Interviewer: The target is the small regulatory subunit of acetolactate synthase isozyme II from Hahella.

Target sequence: MNAKPHPQTIFECKISSQPGALERVMRVVRVRGFQVEDLRLQRLPDGYEAQLTVSGSRPPETLLRQLQKLLDVKGLKALNQPTQTSTPELACA

Starting minibinder: PSEEILKKLKEALKDLPGSPEYEKLAEEVVKFMEKLKNGEGATIRFGKDMTEVLERFFKILYKLNN

Computed backbone of the complex, before any changes:
Amino acid sequence: MNAKPHPQTIFECKISSQPGALERVMRVVRVRGFQVEDLRLQRLPDGYEAQLTVSGSRPPETLLRQLQKLLDVKGLKALNQPTQTSTPELACA
Amino acid sequence: PSEEILKKLKEALKDLPGSPEYEKLAEEVVKFMEKLKNGEGATIRFGKDMTEVLERFFKILYKLNN
């Protein structure tokens, strides 16, 4: 009765100002079976800083990987992390 | 102009089962994009699954700028 919403994950990234960029982001979200809950954009000189809140029953890592492949999206990271297991691995170089 | 864009967004919704929430969403998306054009930050929040509708809206916006 109380398990209405799926877990939410906040993605933070920069999106280019190309007109099709937002459509491609939304399409990836939909195709991967996630739902968009919130979209926040702030204009930057070379695009937008974006926070995209999604929900779904699948692991958000699958969506993260697909969004990272978009040329329009840079610096993508997930803000809604698990409550533990943050092995802060050093960047691979 | 914004009115032409809003009309096209609403027309894209006519294929869907009638839902006043979709028409409100079209108006909110236009306002959202106007705030961004003015250099402001803008947020839009959805009360239910609107992901397909947003994809349609951004597709239309893409075509208008392409």
């Amino acid at each position: 009765m109380n398990a209405k919403p799926h877990p939410q994950t906040i993605f933070e990234c920069k999106i280019s100002s190309q007109p099709g960029a937002l459509e491609r982001v939304m399409r990836v979200v939909r195709v991967r079976g996630f739902q968009v809950e919130d979209l926040r954009l702030q204009r930057l000189p070379d695009g937008y800083e974006a926070q995209l809140t999604v929900s779904g029953s699948r692991p958000p890592e699958t969506l993260l990987r697909q969004l990272q492949k978009l040329l329009d999206v840079k610096g993508l990271k997930a803000l809604n992390q698990p409550t533990q297991t943050s092995t802060p691995e050093l960047a691979c170089a | 102009p914004s009115e032409e864009i809003l009309k096209k967004l609403k027309e894209a919704l006519k294929d869907l089962p009638g839902s006043p929430e979709y028409e409100k969403l079209a108006e909110e998306v236009v306002k959202f994009m106007e705030k961004l054009k003015n250099g402001e930050g803008a947020t839009i929040r959805f009360g239910k699954d609107m992901t397909e509708v947003l994809e349609r809206f951004f597709k239309i916006l893409y075509k208008l700028n392409n």

Every structure and outcome here is computed, and nothing about binding has been measured.

What does the binder mutation I44L do in the first round?

Designer: I44, on the binder's strand, makes a backbone hydrogen bond with target L39 and rests against it. The predicted effect is positive, so L44 is kept. The hydrogen bond stays, but the packing goes, as does the contact between binder T43 and target R40. These losses don't explain the gain.

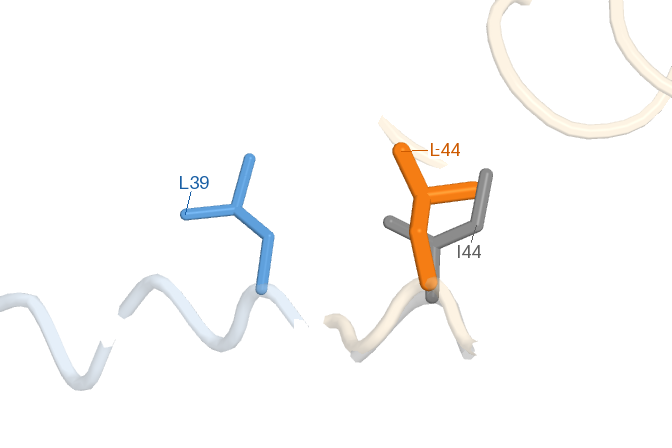
I44L beside target L39, with the old side chain gray, the new one orange and target residues blue. In every panel, a dashed line is a polar contact in that particular model; the description keeps to bonds found in a majority of the models.

Interviewer: What about E55Y, in the binder's third helix?

Designer: E55 forms salt bridges with target R27 and R30, close to the similarly charged E23. Against the best design so far, the predicted effect is strongly negative. Tyrosine lies across target E23, M26, R27 and R30, but touching this patch probably cannot replace pairing with its charges.

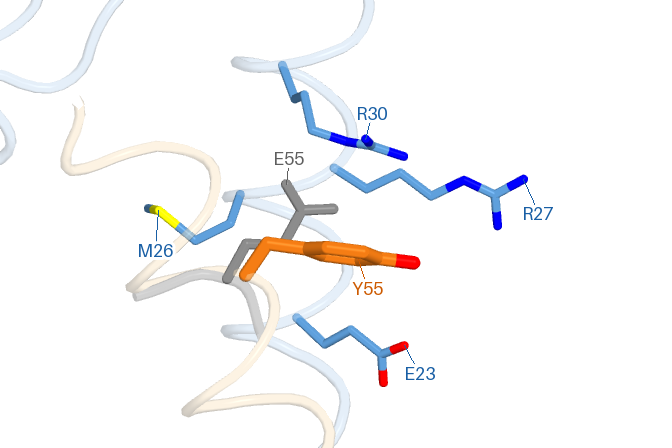
E55Y with target E23, M26, R27 and R30, the old binder laid onto the new pose.

Interviewer: And reversing the charge with E55R?

Designer: This replaces the same glutamate that pairs with the target's arginines. The predicted effect is neutral, and E55 stays. R55 meets target E23, M26 and R27 and forms a salt bridge with E23. Because the patch offers both charges, a long side chain of either sign can apparently find a partner.

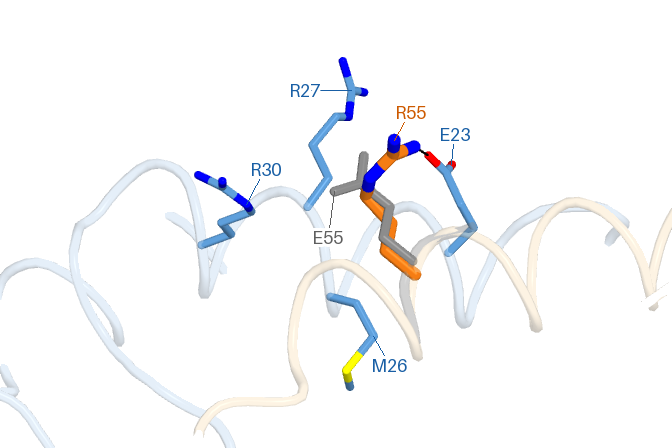
E55R among target E23, M26, R27 and R30.

Interviewer: How do F46L and Y62E fare together?

Designer: On the strand, F46 covers target V36, E37 and D38, while Y62 in the third helix touches target P19 and G20. The pair has a positive predicted effect and is carried forward. L46 retains the V36 contact and a backbone bond to E37. E62 keeps tyrosine's contacts and adds a hydrogen bond to the G20 backbone, although it sits near the negative target E23. That bond may help, but neither mutation can be credited separately.

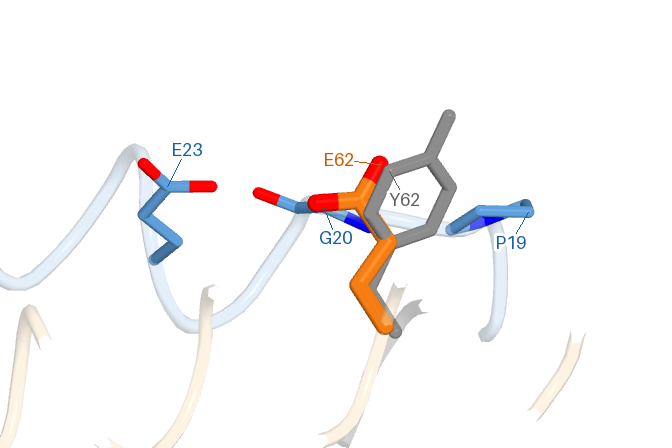
Y62E beside target P19, G20 and E23.

Interviewer: What happens with F32V and E55D?

Designer: F32, in the second helix, leans on target L39 and L41, and E55 pairs with target R27 and R30. Here the predicted effect is strongly negative. The binder cannot be placed reliably, so its new contacts are unknown. Both side chains get shorter, and either might fail to reach its partners.

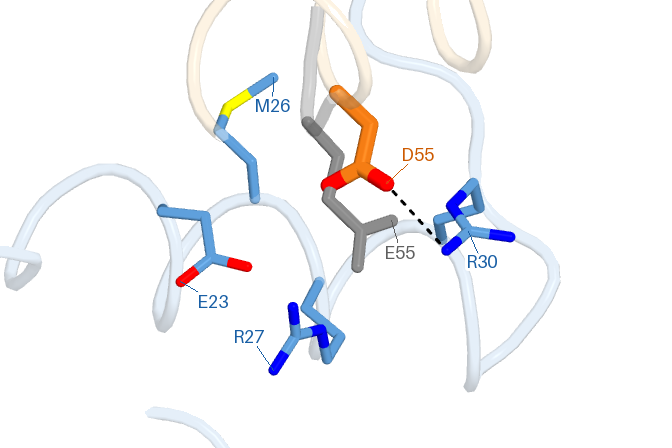
E55D with target E23, M26, R27 and R30.

Interviewer: And G47L?

Designer: G47 sits in the loop after the binder's strand and has no consistent contact with the target. Leucine brings a large negative predicted effect, again without a reliable bound arrangement. Glycine allows backbone shapes that other residues resist, so the loop may need that freedom, or simply lack room.

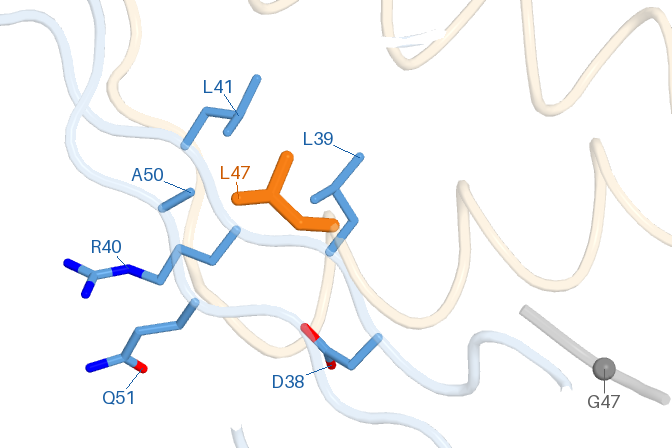
G47L laid onto the earlier design's pose, with target D38, L39, R40, L41, A50 and Q51.

Interviewer: This round combines G39D, L46Q and K59N. What follows?

Designer: Binder G39, in a loop, grazes target R43. L46 holds target V36 and E37, and K59 in the third helix touches target E23. The predicted effect is negative. D39 stays peripheral and N59 gains a hydrogen bond to E23, but Q46 loses the V36 packing and the E37 backbone bond. A loosened strand is a plausible cause, though it isn't isolated.

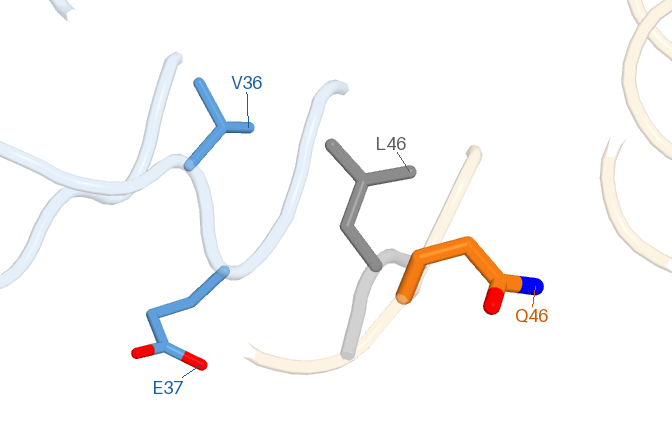
L46Q beside target V36 and E37.

Interviewer: What about L36M with E62W?

Designer: L36, in the second helix, contacts target L41 and Y48, while E62 bonds to the backbone of target G20. Together they have a negative predicted effect. M36 extends its contacts to target Q42 and R43, and W62 touches target P19 and G20 without the hydrogen bond. Losing that bond may outweigh the wider contact, or methionine may itself fit less well.

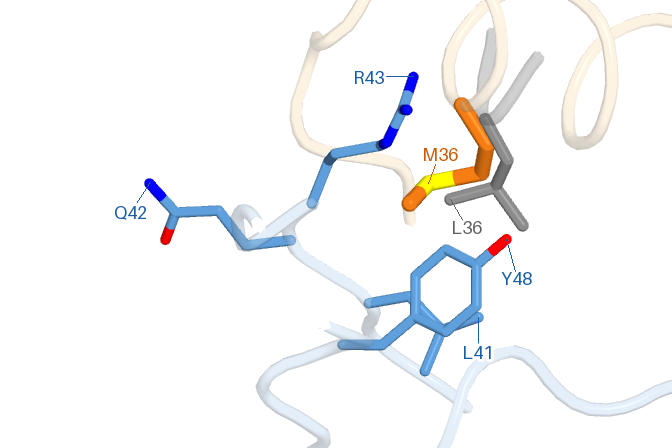
L36M with target L41, Q42, R43 and Y48.

Interviewer: And K59Q with E62D?

Designer: K59 rests against target E23, and E62 lies near that same acid while bonding to target G20. The predicted effect is positive, making this the best design so far. Q59 still touches E23, and D62 keeps the G20 bond and contact with target P19. The shorter acid is no longer close to E23, which may ease repulsion, though Q59 could contribute too.

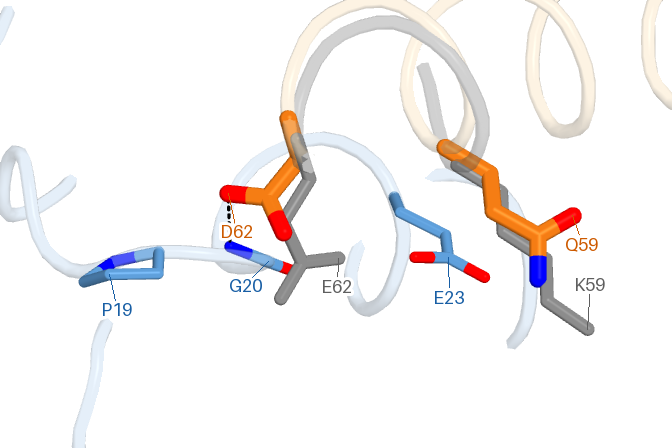
E62D and K59Q with target P19, G20 and E23.

Interviewer: What does A42L do?

Designer: A42, on the binder's strand, shares a backbone hydrogen bond with target L41. The mutation's predicted effect is strongly negative. That bond survives, but binder F32 loses contact with target L39, suggesting that the extra bulk disturbs neighbouring packing.

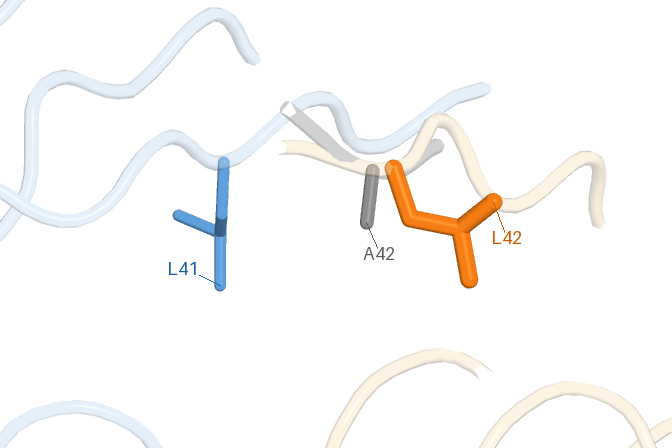
A42L beside target L41.

Interviewer: How about G41P, E52G and N66Q together?

Designer: Binder G41, just before the strand, skims target L41 and Q42. E52 in the third helix touches target R30, and the terminal N66 has no regular partner. This round's predicted effect is positive, and all three are kept. The new residues only brush the target: P41 at R40 through Q42, G52 at R30, and Q66 at P19. Binder Q59 also gains a hydrogen bond to target E23. That bond or a loop stiffened by proline might help, but their shares are unknown.

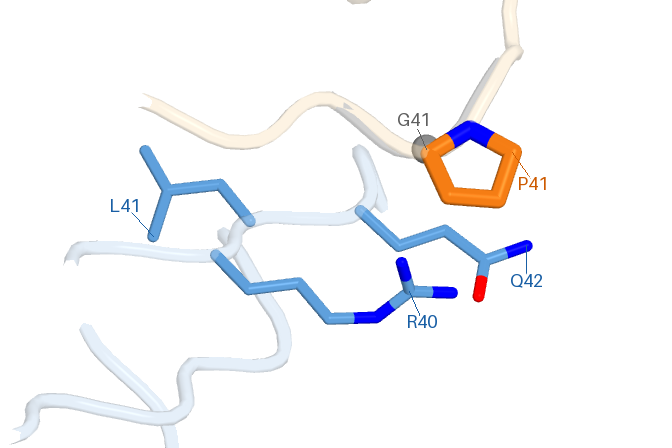
G41P with target R40, L41 and Q42.

Interviewer: What comes of L46Y and E55P?

Designer: L46 sits against target V36, and E55 touches target M26 while pairing with R27 and R30. The predicted effect is negative, and large. Y46 keeps its backbone bond but loses V36. P55 touches M26 and R27 without salt bridges, and binder Q59 loses its bond to target E23. Proline may also strain the helix, though either mutation could be responsible.

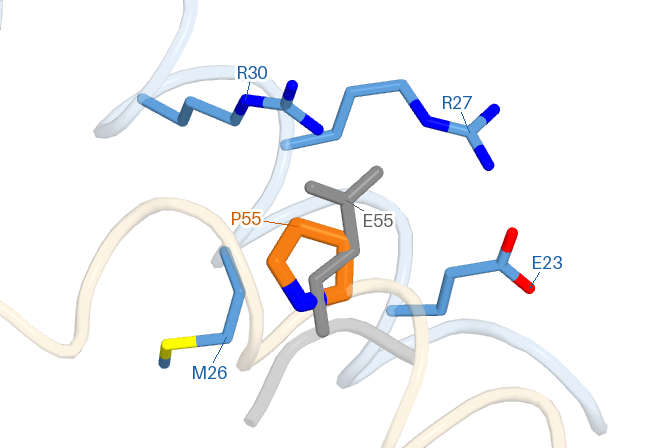
E55P among target E23, M26, R27 and R30.

Interviewer: And E40K with L54F?

Designer: Binder E40, in a loop, lightly meets target L41, while L54 in the third helix nestles against target M26. A strongly negative predicted effect follows. K40 remains marginal, F54 hardly engages M26, and binder D62 comes near the negative target E23. The ring may fit poorly, although the charge reversal cannot be excluded.

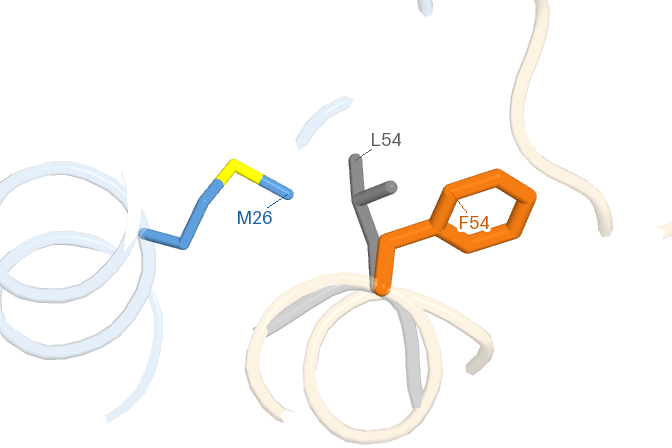
L54F beside target M26.

Interviewer: What if L46A accompanies E55Y?

Designer: L46 supplies the contact with target V36, and E55 the salt bridges to target R27 and R30. The combination is strongly negative in its predicted effect. A46 holds only its backbone bond, while Y55 again spreads over the charged patch without a salt bridge. E55Y was unfavorable alone and may account for much of this, leaving alanine's cost uncertain.

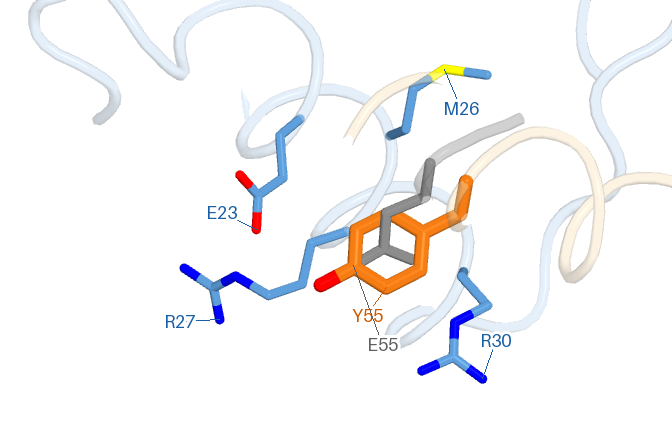
E55Y with target E23, M26, R27 and R30.

Interviewer: How do L46K and F58L compare with the best design so far?

Designer: L46 touches target V36, and F58 reaches from the third helix to target L22, E23, M26 and L39. The predicted effect is sharply negative. K46 keeps its place against V36 and adds a hydrogen bond to its backbone, but L58 reaches only L22. Losing the ring's broad coverage seems the likelier cause, though lysine's charge may matter too.

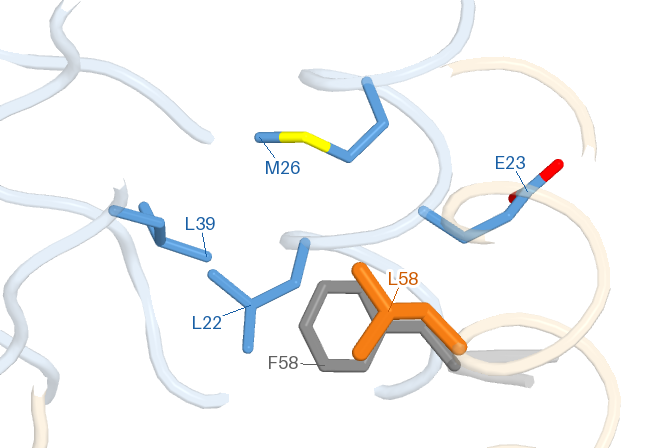
F58L with target L22, E23, M26 and L39.

Interviewer: What about L13V, F32M and K63R?

Designer: L13 and K63, in the first and third helices, make no lasting target contact, whereas F32 meets target L39 and L41. Overall the predicted effect is neutral, and none is adopted. V13 and R63 stay off the interface, M32 retains L41, and binder P41 settles against target R40. Methionine may be large and nonpolar enough to stand in for the ring.

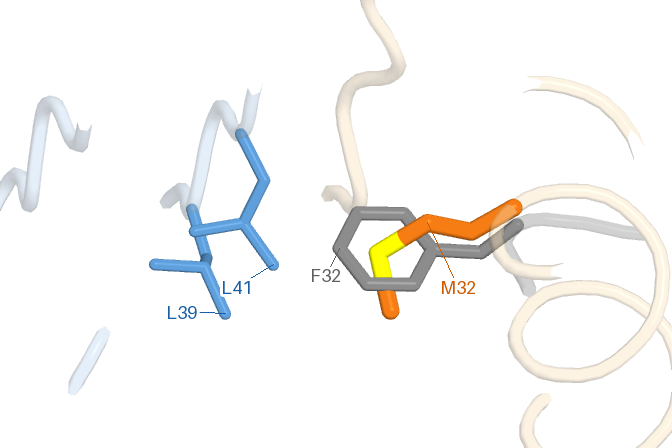
F32M beside target L39 and L41.

Interviewer: And L44Y with L46F?

Designer: These strand leucines bond to the backbones of target L39 and E37 respectively, and L46 also touches target V36. Replacing both has a strongly negative predicted effect. The backbone bonds persist and F46 spreads over target V36 through L39, so the contacts don't explain the decline. Neighbouring aromatic rings might crowd the strand.

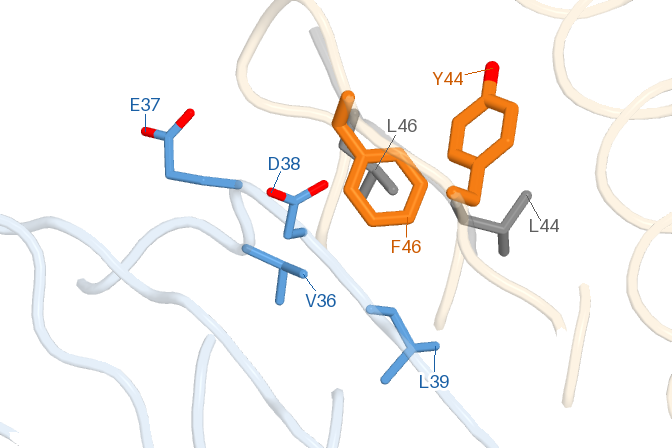
L46F and L44Y with target V36, E37, D38 and L39.

Interviewer: Which design is best overall?

Designer: It carries G41P, I44L, F46L, E52G, K59Q, Y62D and N66Q. Relative to the start, their combined predicted effect is strongly positive, and the interface is modelled with confidence.

Final sequence: PSEEILKKLKEALKDLPGSPEYEKLAEEVVKFMEKLKNGEPATLRLGKDMTGVLERFFQILDKLNQ

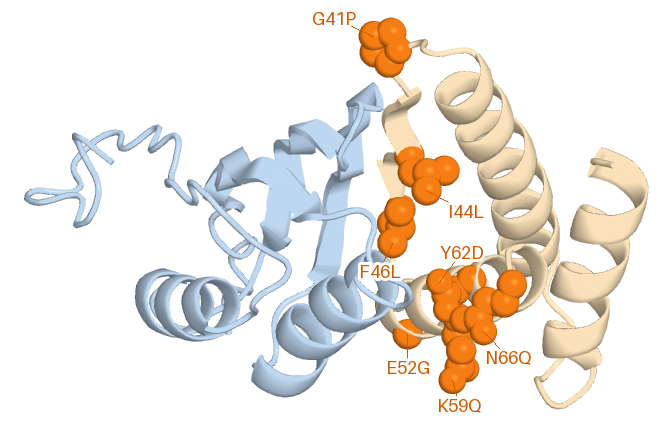
The final complex, with the target pale blue, the binder pale orange and side chains that differ from the start as orange spheres.

Interviewer: What does this target want from a binder?

Designer: The predictions favor a strand whose positions 42, 44 and 46 make backbone hydrogen bonds with target L41, L39 and E37. Alanine suits 42, leucine suits 44 and 46, and glycine suits the loop at 47. Alongside, sizeable nonpolar residues at binder 32 and 36 cover target L41.

On the third helix, they favor T51 bonding to the backbone of target V36, L54 against target M26, and F58 spanning target L22, M26 and L39. Position 55 does best with a long charged side chain, either glutamate for target R27 and R30 or arginine for target E23. Glutamine at 59 and aspartate at 62 are favored together, bonding to target E23 and the G20 backbone.

The predictions disfavor leucine at binder 42 or 47 and tyrosine at 55. Less certainly, because these came in combinations, they disfavor shrinking 32 to valine or 58 to leucine, aspartate or proline at 55, and aromatic rings at 44, 46, 54 or 62. Extra contact alone is a poor guide to predicted binding here.